The surface this nanobody covers on TonB, a bacterial energy-transducing protein, has two main parts: a helix carrying aromatic and charged side chains, and the loops beside it.

Target sequence: METDLQGGGGIGIGGGGAGDERRSWYSRMISRQLEDELKRAKRLQGKDYRVVAQIWFGPTGAVSRVQLDKGTGDVELDEALRQEIMQVTLREVLPGDIPQPVRLRVVSR

Starting nanobody: QVQLQESGGGLVQAGGSLRLSCAASGSDISRYITTWYRQAPGKQREWVATMFPLGLKPYASSVEGRFTLSRDNAKNTVYLQMNSLKPEDTAVYYCNLATFARSYWGQGTQVTVSS

Modelled complex:
Amino acid sequence: METDLQGGGGIGIGGGGAGDERRSWYSRMISRQLEDELKRAKRLQGKDYRVVAQIWFGPTGAVSRVQLDKGTGDVELDEALRQEIMQVTLREVLPGDIPQPVRLRVVSR
Amino acid sequence: QVQLQESGGGLVQAGGSLRLSCAASGSDISRYITTWYRQAPGKQREWVATMFPLGLKPYASSVEGRFTLSRDNAKNTVYLQMNSLKPEDTAVYYCNLATFARSYWGQGTQVTVSS
Repeated sequence: METDLQGGGGIGIGGGGAGDERRSWYSRMISRQLEDELKRAKRLQGKDYRVVAQIWFGPTGAVSRVQLDKGTGDVELDEALRQEIMQVTLREVLPGDIPQPVRLRVVSR
Repeated sequence: QVQLQESGGGLVQAGGSLRLSCAASGSDISRYITTWYRQAPGKQREWVATMFPLGLKPYASSVEGRFTLSRDNAKNTVYLQMNSLKPEDTAVYYCNLATFARSYWGQGTQVTVSS
């Protein structure tokens, strides 16, 4: 076995499978913060939307890219959603082994 | 550049307690996301708990209420206090320090809980 880092014997630590509960926790944390911030965005108040967003986070926790899987049908609302999500910075930084983009359902109210 | 040493494992009766330590050298542990994992023989590695730099401390549902994270910055160490231990807590426990780009692992410390 060969690693870039001296961890310890027995480092056959794979990704994903052992991390399901951990990934779920991160997803819920991101969703909660996003929901809170979007509810306070004046450009989105009174609007109805239900979309899935793919969100990339940079090393500081700031959103670096947003892509909506399917728009709302309203180009101006779609742009407002993307712009508001782009302004988010996570309170805690994600570890680099959390898969990106993070895919989240974004719903009004 | 960063090195980790887990310690504090051992043999304990069910209902007992142990405190694991993850001591770091080469960097300030408070700037890292510190995560404990465990792996029992023949099983996949399981997430146990995470300490974020700003103090958020999520736990796996199987250990919540029994395990507690803490950090001593002066000793550059994160602790996992394990109370009310059960035979199913038997595993090698690993400490991981991570940033967005990098992670570091210790060699693990064995915890054995006898019934």

Numbering runs sequentially along each chain, with no antibody scheme. Nothing here was measured at the bench: every structure and outcome is a computer prediction.

At the outset, the binder's framework meets target E21 and R22 on the helix. Its CDR2 loop spans target W25, Y26 and E92, while CDR1 touches target P95 and CDR3 reaches target P59 and G96. Each step makes its swaps on the running best, initially this design.

The first step, L56I with T99L, probably makes a much worse binder. Binder L56 lay against target W25 and E92, and T99 made a backbone hydrogen bond with target G96. The variant has no dependable predicted placement, so neither swap can be singled out.

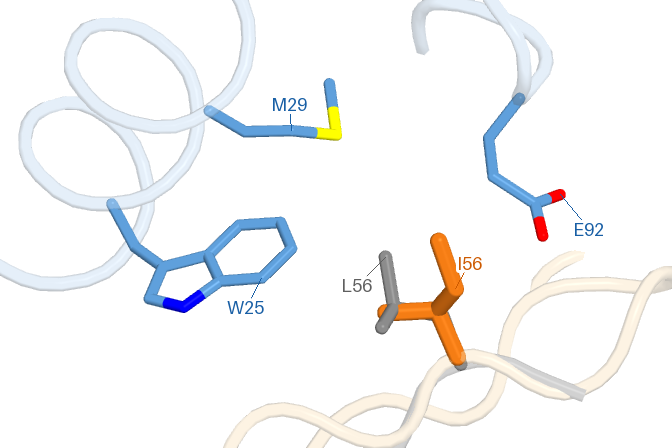
L56I beside target W25, M29 and E92, with the old side chain gray, the new one orange and target residues blue. Each close-up shows one of several predicted models, with close polar atoms joined by dashes; the text follows the consensus of the predictions, so the two can differ.

With L54I and F100G, predicted affinity drops sharply. Binder L54 touched target E92 and hydrogen-bonded to it through the backbone; F100 rested on target P59 and bonded to G96. No reliable complex emerges. Glycine removes the ring and loosens the loop, though the isoleucine may also matter.

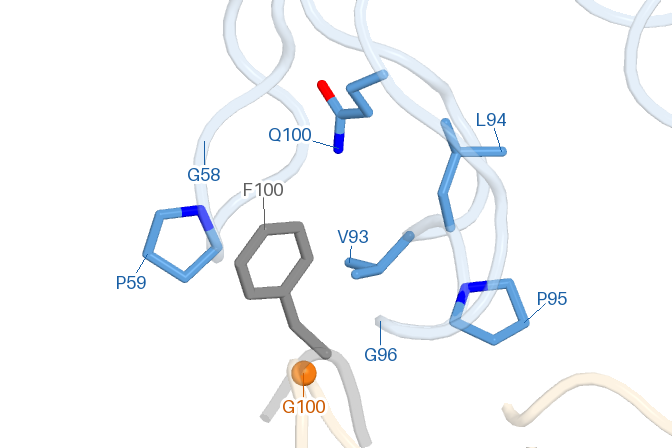
F100G, laid onto the earlier pose, near target P59, P95 and G96.

The binder with G55H should bind far less tightly than the running best. The glycine only grazed target E92, yet the variant finds no convincing fit. Perhaps this CDR2 turn needs backbone angles that glycine adopts most easily.

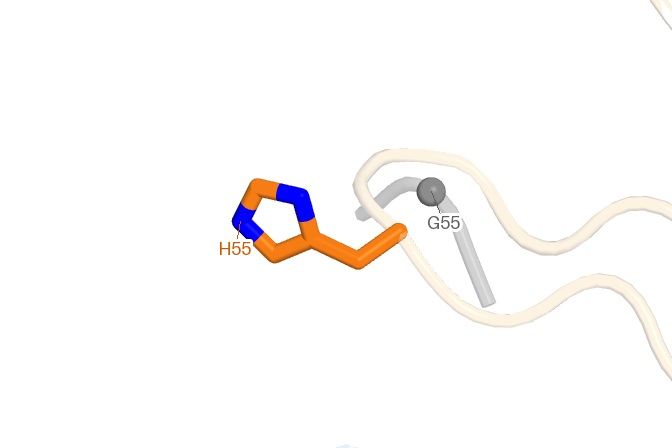
G55H laid onto the earlier pose, with no target residue close enough to draw.

For F52I with G55P, the prediction is strongly unfavorable. Binder F52 lay across target W25, Y26 and E92, and the variant cannot be placed with confidence. Proline would restrict the turn at 55, but its effect is inseparable from the loss of the ring.

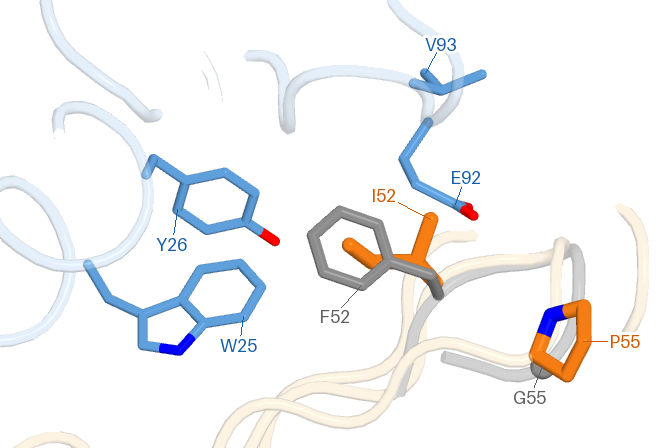
F52I and G55P with target W25, Y26, E92 and V93.

For the L56I and F100L variant, computed affinity declines steeply. The swaps alter the binder's contacts with target W25 and P59 together, and the docking becomes uncertain. Both stay hydrophobic, which suggests that shape matters at one site or both.

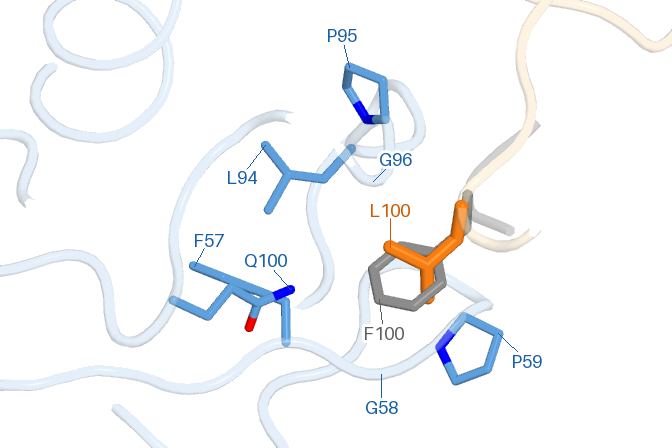
F100L near target F57, P59 and G96.

If the binder acquires P53R, the complex is expected to be more stable. Proline hardly reached target E92, whereas arginine hydrogen-bonds to it through the backbone. Unlike proline, arginine has a backbone NH to donate, a plausible source of the gain; no salt bridge appears. Although binder Y37 loses its hydrogen bond to target R22, this becomes the running best.

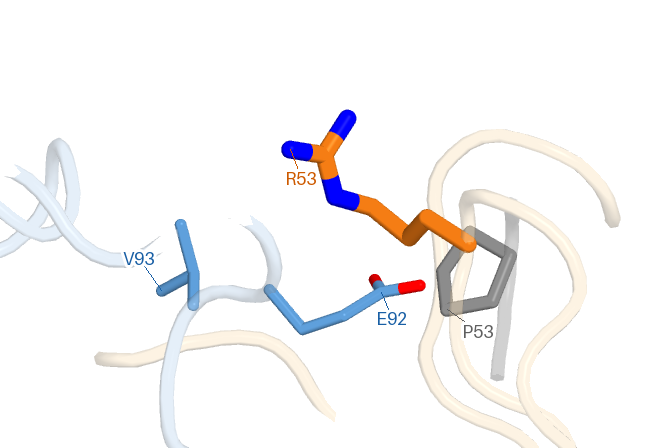
P53R beside target E92 and V93.

T99V with F100L probably gives a much weaker binder. Both original residues made backbone bonds with target G96, and F100 by now covered target F57, G58 and P59. The model offers no trustworthy arrangement, and either swap could be responsible.

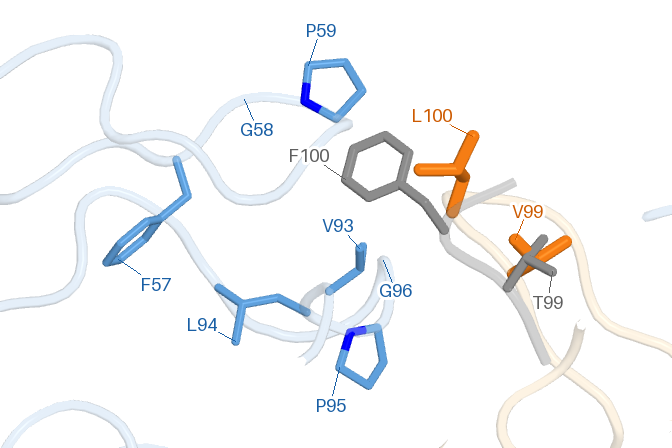
T99V and F100L near target F57, P59, P95 and G96.

With F100M, predicted affinity stays level. Methionine keeps the contacts with target G58 and P59 but gives up F57 and the G96 bond, while binder I33 gains target V93. A flexible hydrophobic chain can apparently stand in for the ring. The running best keeps phenylalanine.

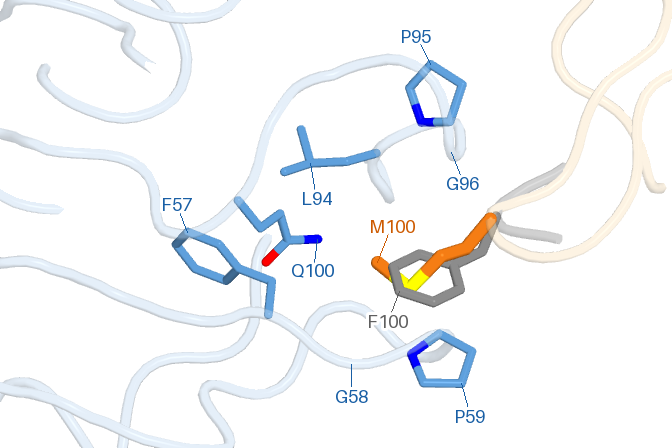
F100M near target F57, G58, P59 and G96.

The F52K binder should hold the target far more weakly. Lysine puts a charge where phenylalanine met target W25, Y26 and E92, and no credible binding mode results. Burying that charge beside aromatic rings may cost more than the nearby glutamate repays.

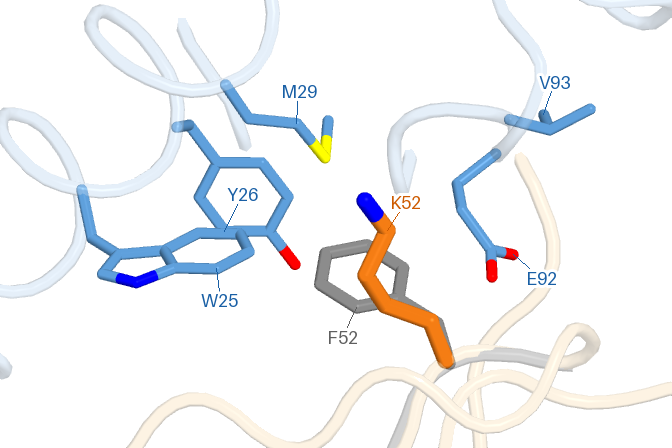
F52K, laid onto the earlier pose, near target W25, Y26 and E92.

The computed call on F100K is heavily unfavorable. The ring's contacts with target F57, G58 and P59 give way to an unresolved complex. Since similarly sized methionine was tolerated, charge is the likely problem on this nonpolar patch.

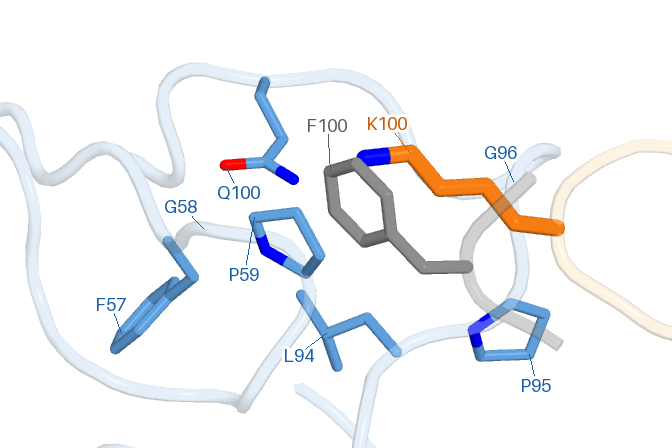
F100K near target F57, G58 and P59.

For I33V with F52A, predicted affinity improves. Binder V33 keeps target P95 and adds V93, which binder R53 now touches too. Alanine gives up target W25 and Y26 but retains E92. The ring is thus dispensable in this pairing, and smaller side chains may let the target loop settle closer. Both swaps enter the running best.

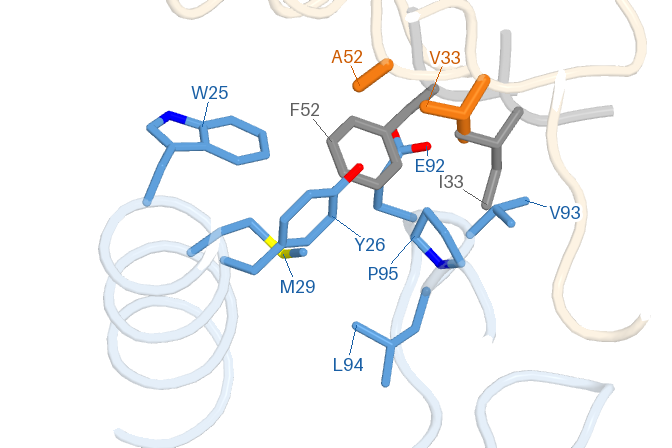
I33V and F52A with target W25, Y26, E92, V93 and P95.

With R102G, the complex is expected to be much less stable. Binder R102 formed a salt bridge with target E2, while glycine holds no lasting contact. The binder shifts: G55 and L56 gain backbone bonds to target E92, but V33 loses target V93 and L54 loses R91. The missing charge or a floppier CDR3 could be the cause.

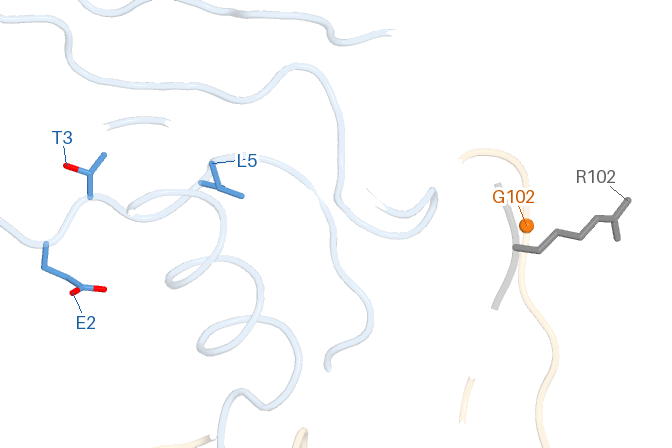
R102G with target E2, T3 and L5.

T50G plus T99Y is probably a far poorer binder. Binder T50 only brushed target R22 and Y26, and T99 bonded to target G96. One side chain vanishes and the other grows bulky, but with the placement in doubt, contacts cannot apportion the loss.

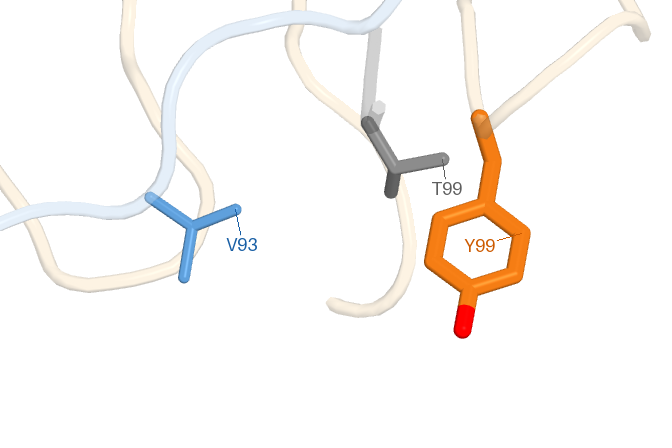
T99Y near target V93.

With L54E and P58L, predicted affinity falls a long way. Binder E54 keeps the backbone bond to target E92 but loses R91, and L58 still touches target W25. Binder W47 and T50 gain hydrogen bonds to the helix, while V33 loses target V93 and F100 loses F57. Repulsion between the two glutamates may contribute.

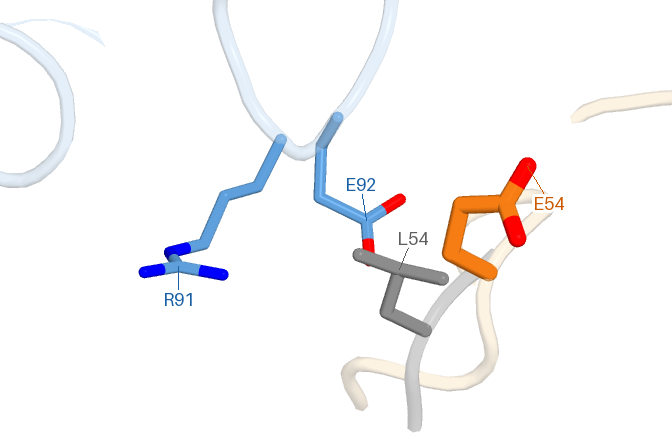
L54E beside target R91 and E92.

The binder with T50S and L54M should bind less tightly. Serine hydrogen-bonds to target R22, and methionine keeps E92 but loses R91. Binder G55 and L56 add contacts, yet V33 and R53 both leave target V93, and F100 leaves F57. The new hydrogen bonds seemingly fail to offset the lost packing.

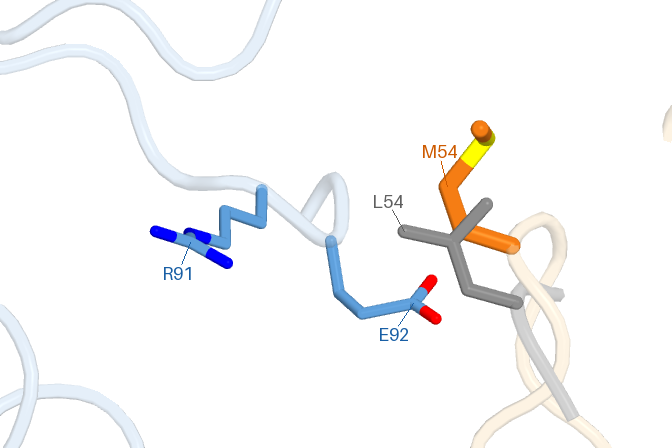
L54M beside target R91 and E92.

F100N comes out unfavorable in the prediction. Asparagine touches target P59 and V93 and bonds to the backbone of L94, but abandons F57, G58 and G96. Binder T99 also loses its G96 bond, and V33 loses target P95. A short polar side chain appears to pull this region into a poorer arrangement.

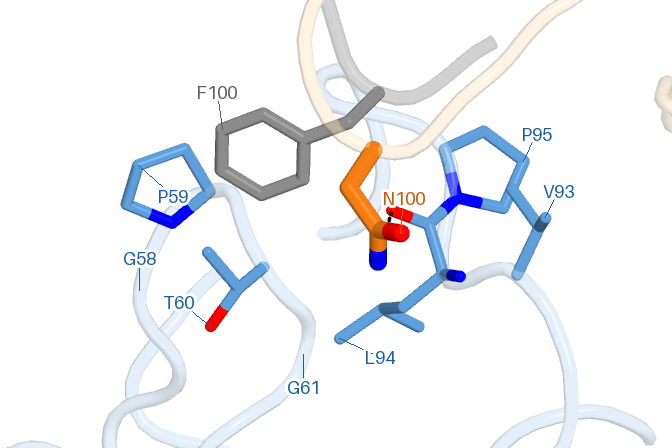
F100N near target P59, V93, L94 and P95.

For V33I with P58G, computed affinity rises. The restored isoleucine spans target V93, L94 and P95. Binder G58 scarcely meets target W25, which the proline used to cover, but binder W47 and T50 now press against that ring. G55 gains a backbone bond to target E92, though F100 loses F57. Removing the proline may let the helix sit closer, but the credit belongs to the pair, which joins the running best.

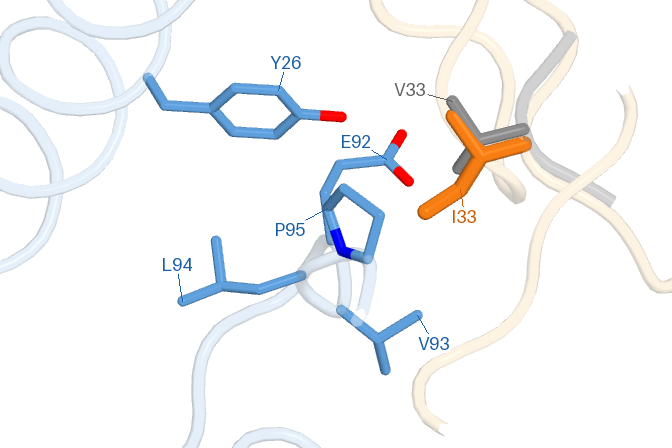
V33I with target V93, L94 and P95.

If the binder takes T99N, the complex should be about as stable as before. Asparagine preserves the backbone bond with target G96, although binder F100 loses its own. A main-chain contact can evidently survive this polar exchange. The running best keeps threonine.

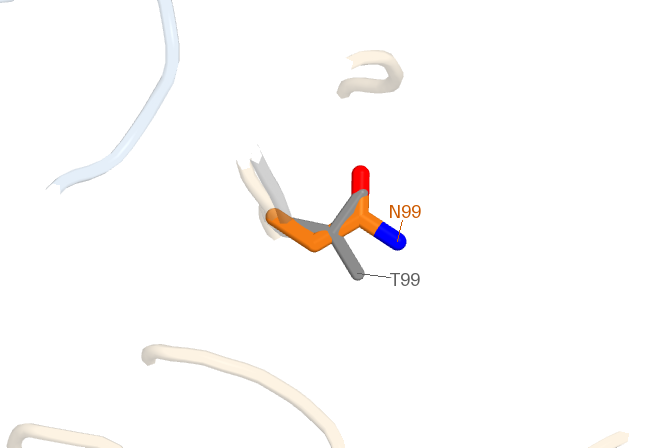
T99N, with no target residue close enough to draw.

The best design overall is the one from the V33I and P58G step. With position 33 back to isoleucine, it differs from the start by F52A, P53R and P58G. It is predicted to bind far better, through a confidently modelled interface.

Final nanobody: QVQLQESGGGLVQAGGSLRLSCAASGSDISRYITTWYRQAPGKQREWVATMARLGLKGYASSVEGRFTLSRDNAKNTVYLQMNSLKPEDTAVYYCNLATFARSYWGQGTQVTVSS

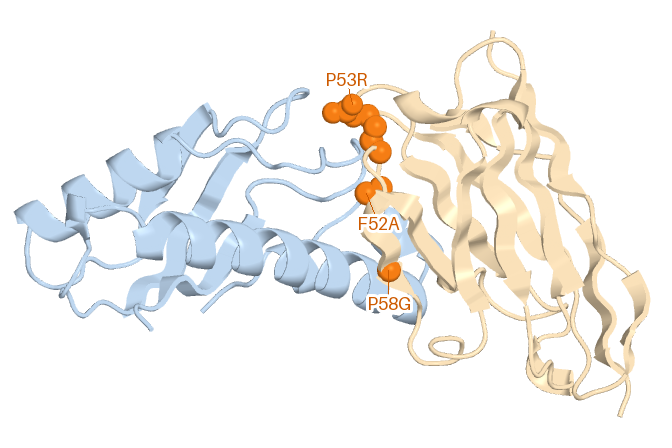
The final complex, with the target pale blue, the binder pale orange and side chains that differ from the start as orange spheres.

The predictions favor a binder that surrounds target E92 with backbone hydrogen bonds from positions 53 to 56. That means arginine rather than proline at 53, glycine at 55, and leucines at 54 and 56, whose replacements were tried only in pairs. On the helix, binder W47, T50 and L56 cover target W25, and S61 hydrogen-bonds to target E21. Alanine at 52 and glycine at 58 suit this arrangement, though each arrived with a partner swap.

The target's V93 to P95 stretch favors a branched hydrophobic residue at binder 33. Its P59 patch favors phenylalanine or methionine at 100, next to threonine or asparagine at 99 bonding to target G96. Arginine at 102 is worth keeping, although its salt bridge is not among the final contacts. The predictions argue against lysine at 52 or 100, asparagine at 100, histidine at 55, glycine at 102, and trading hydrophobic contact around target V93 for extra hydrogen bonds.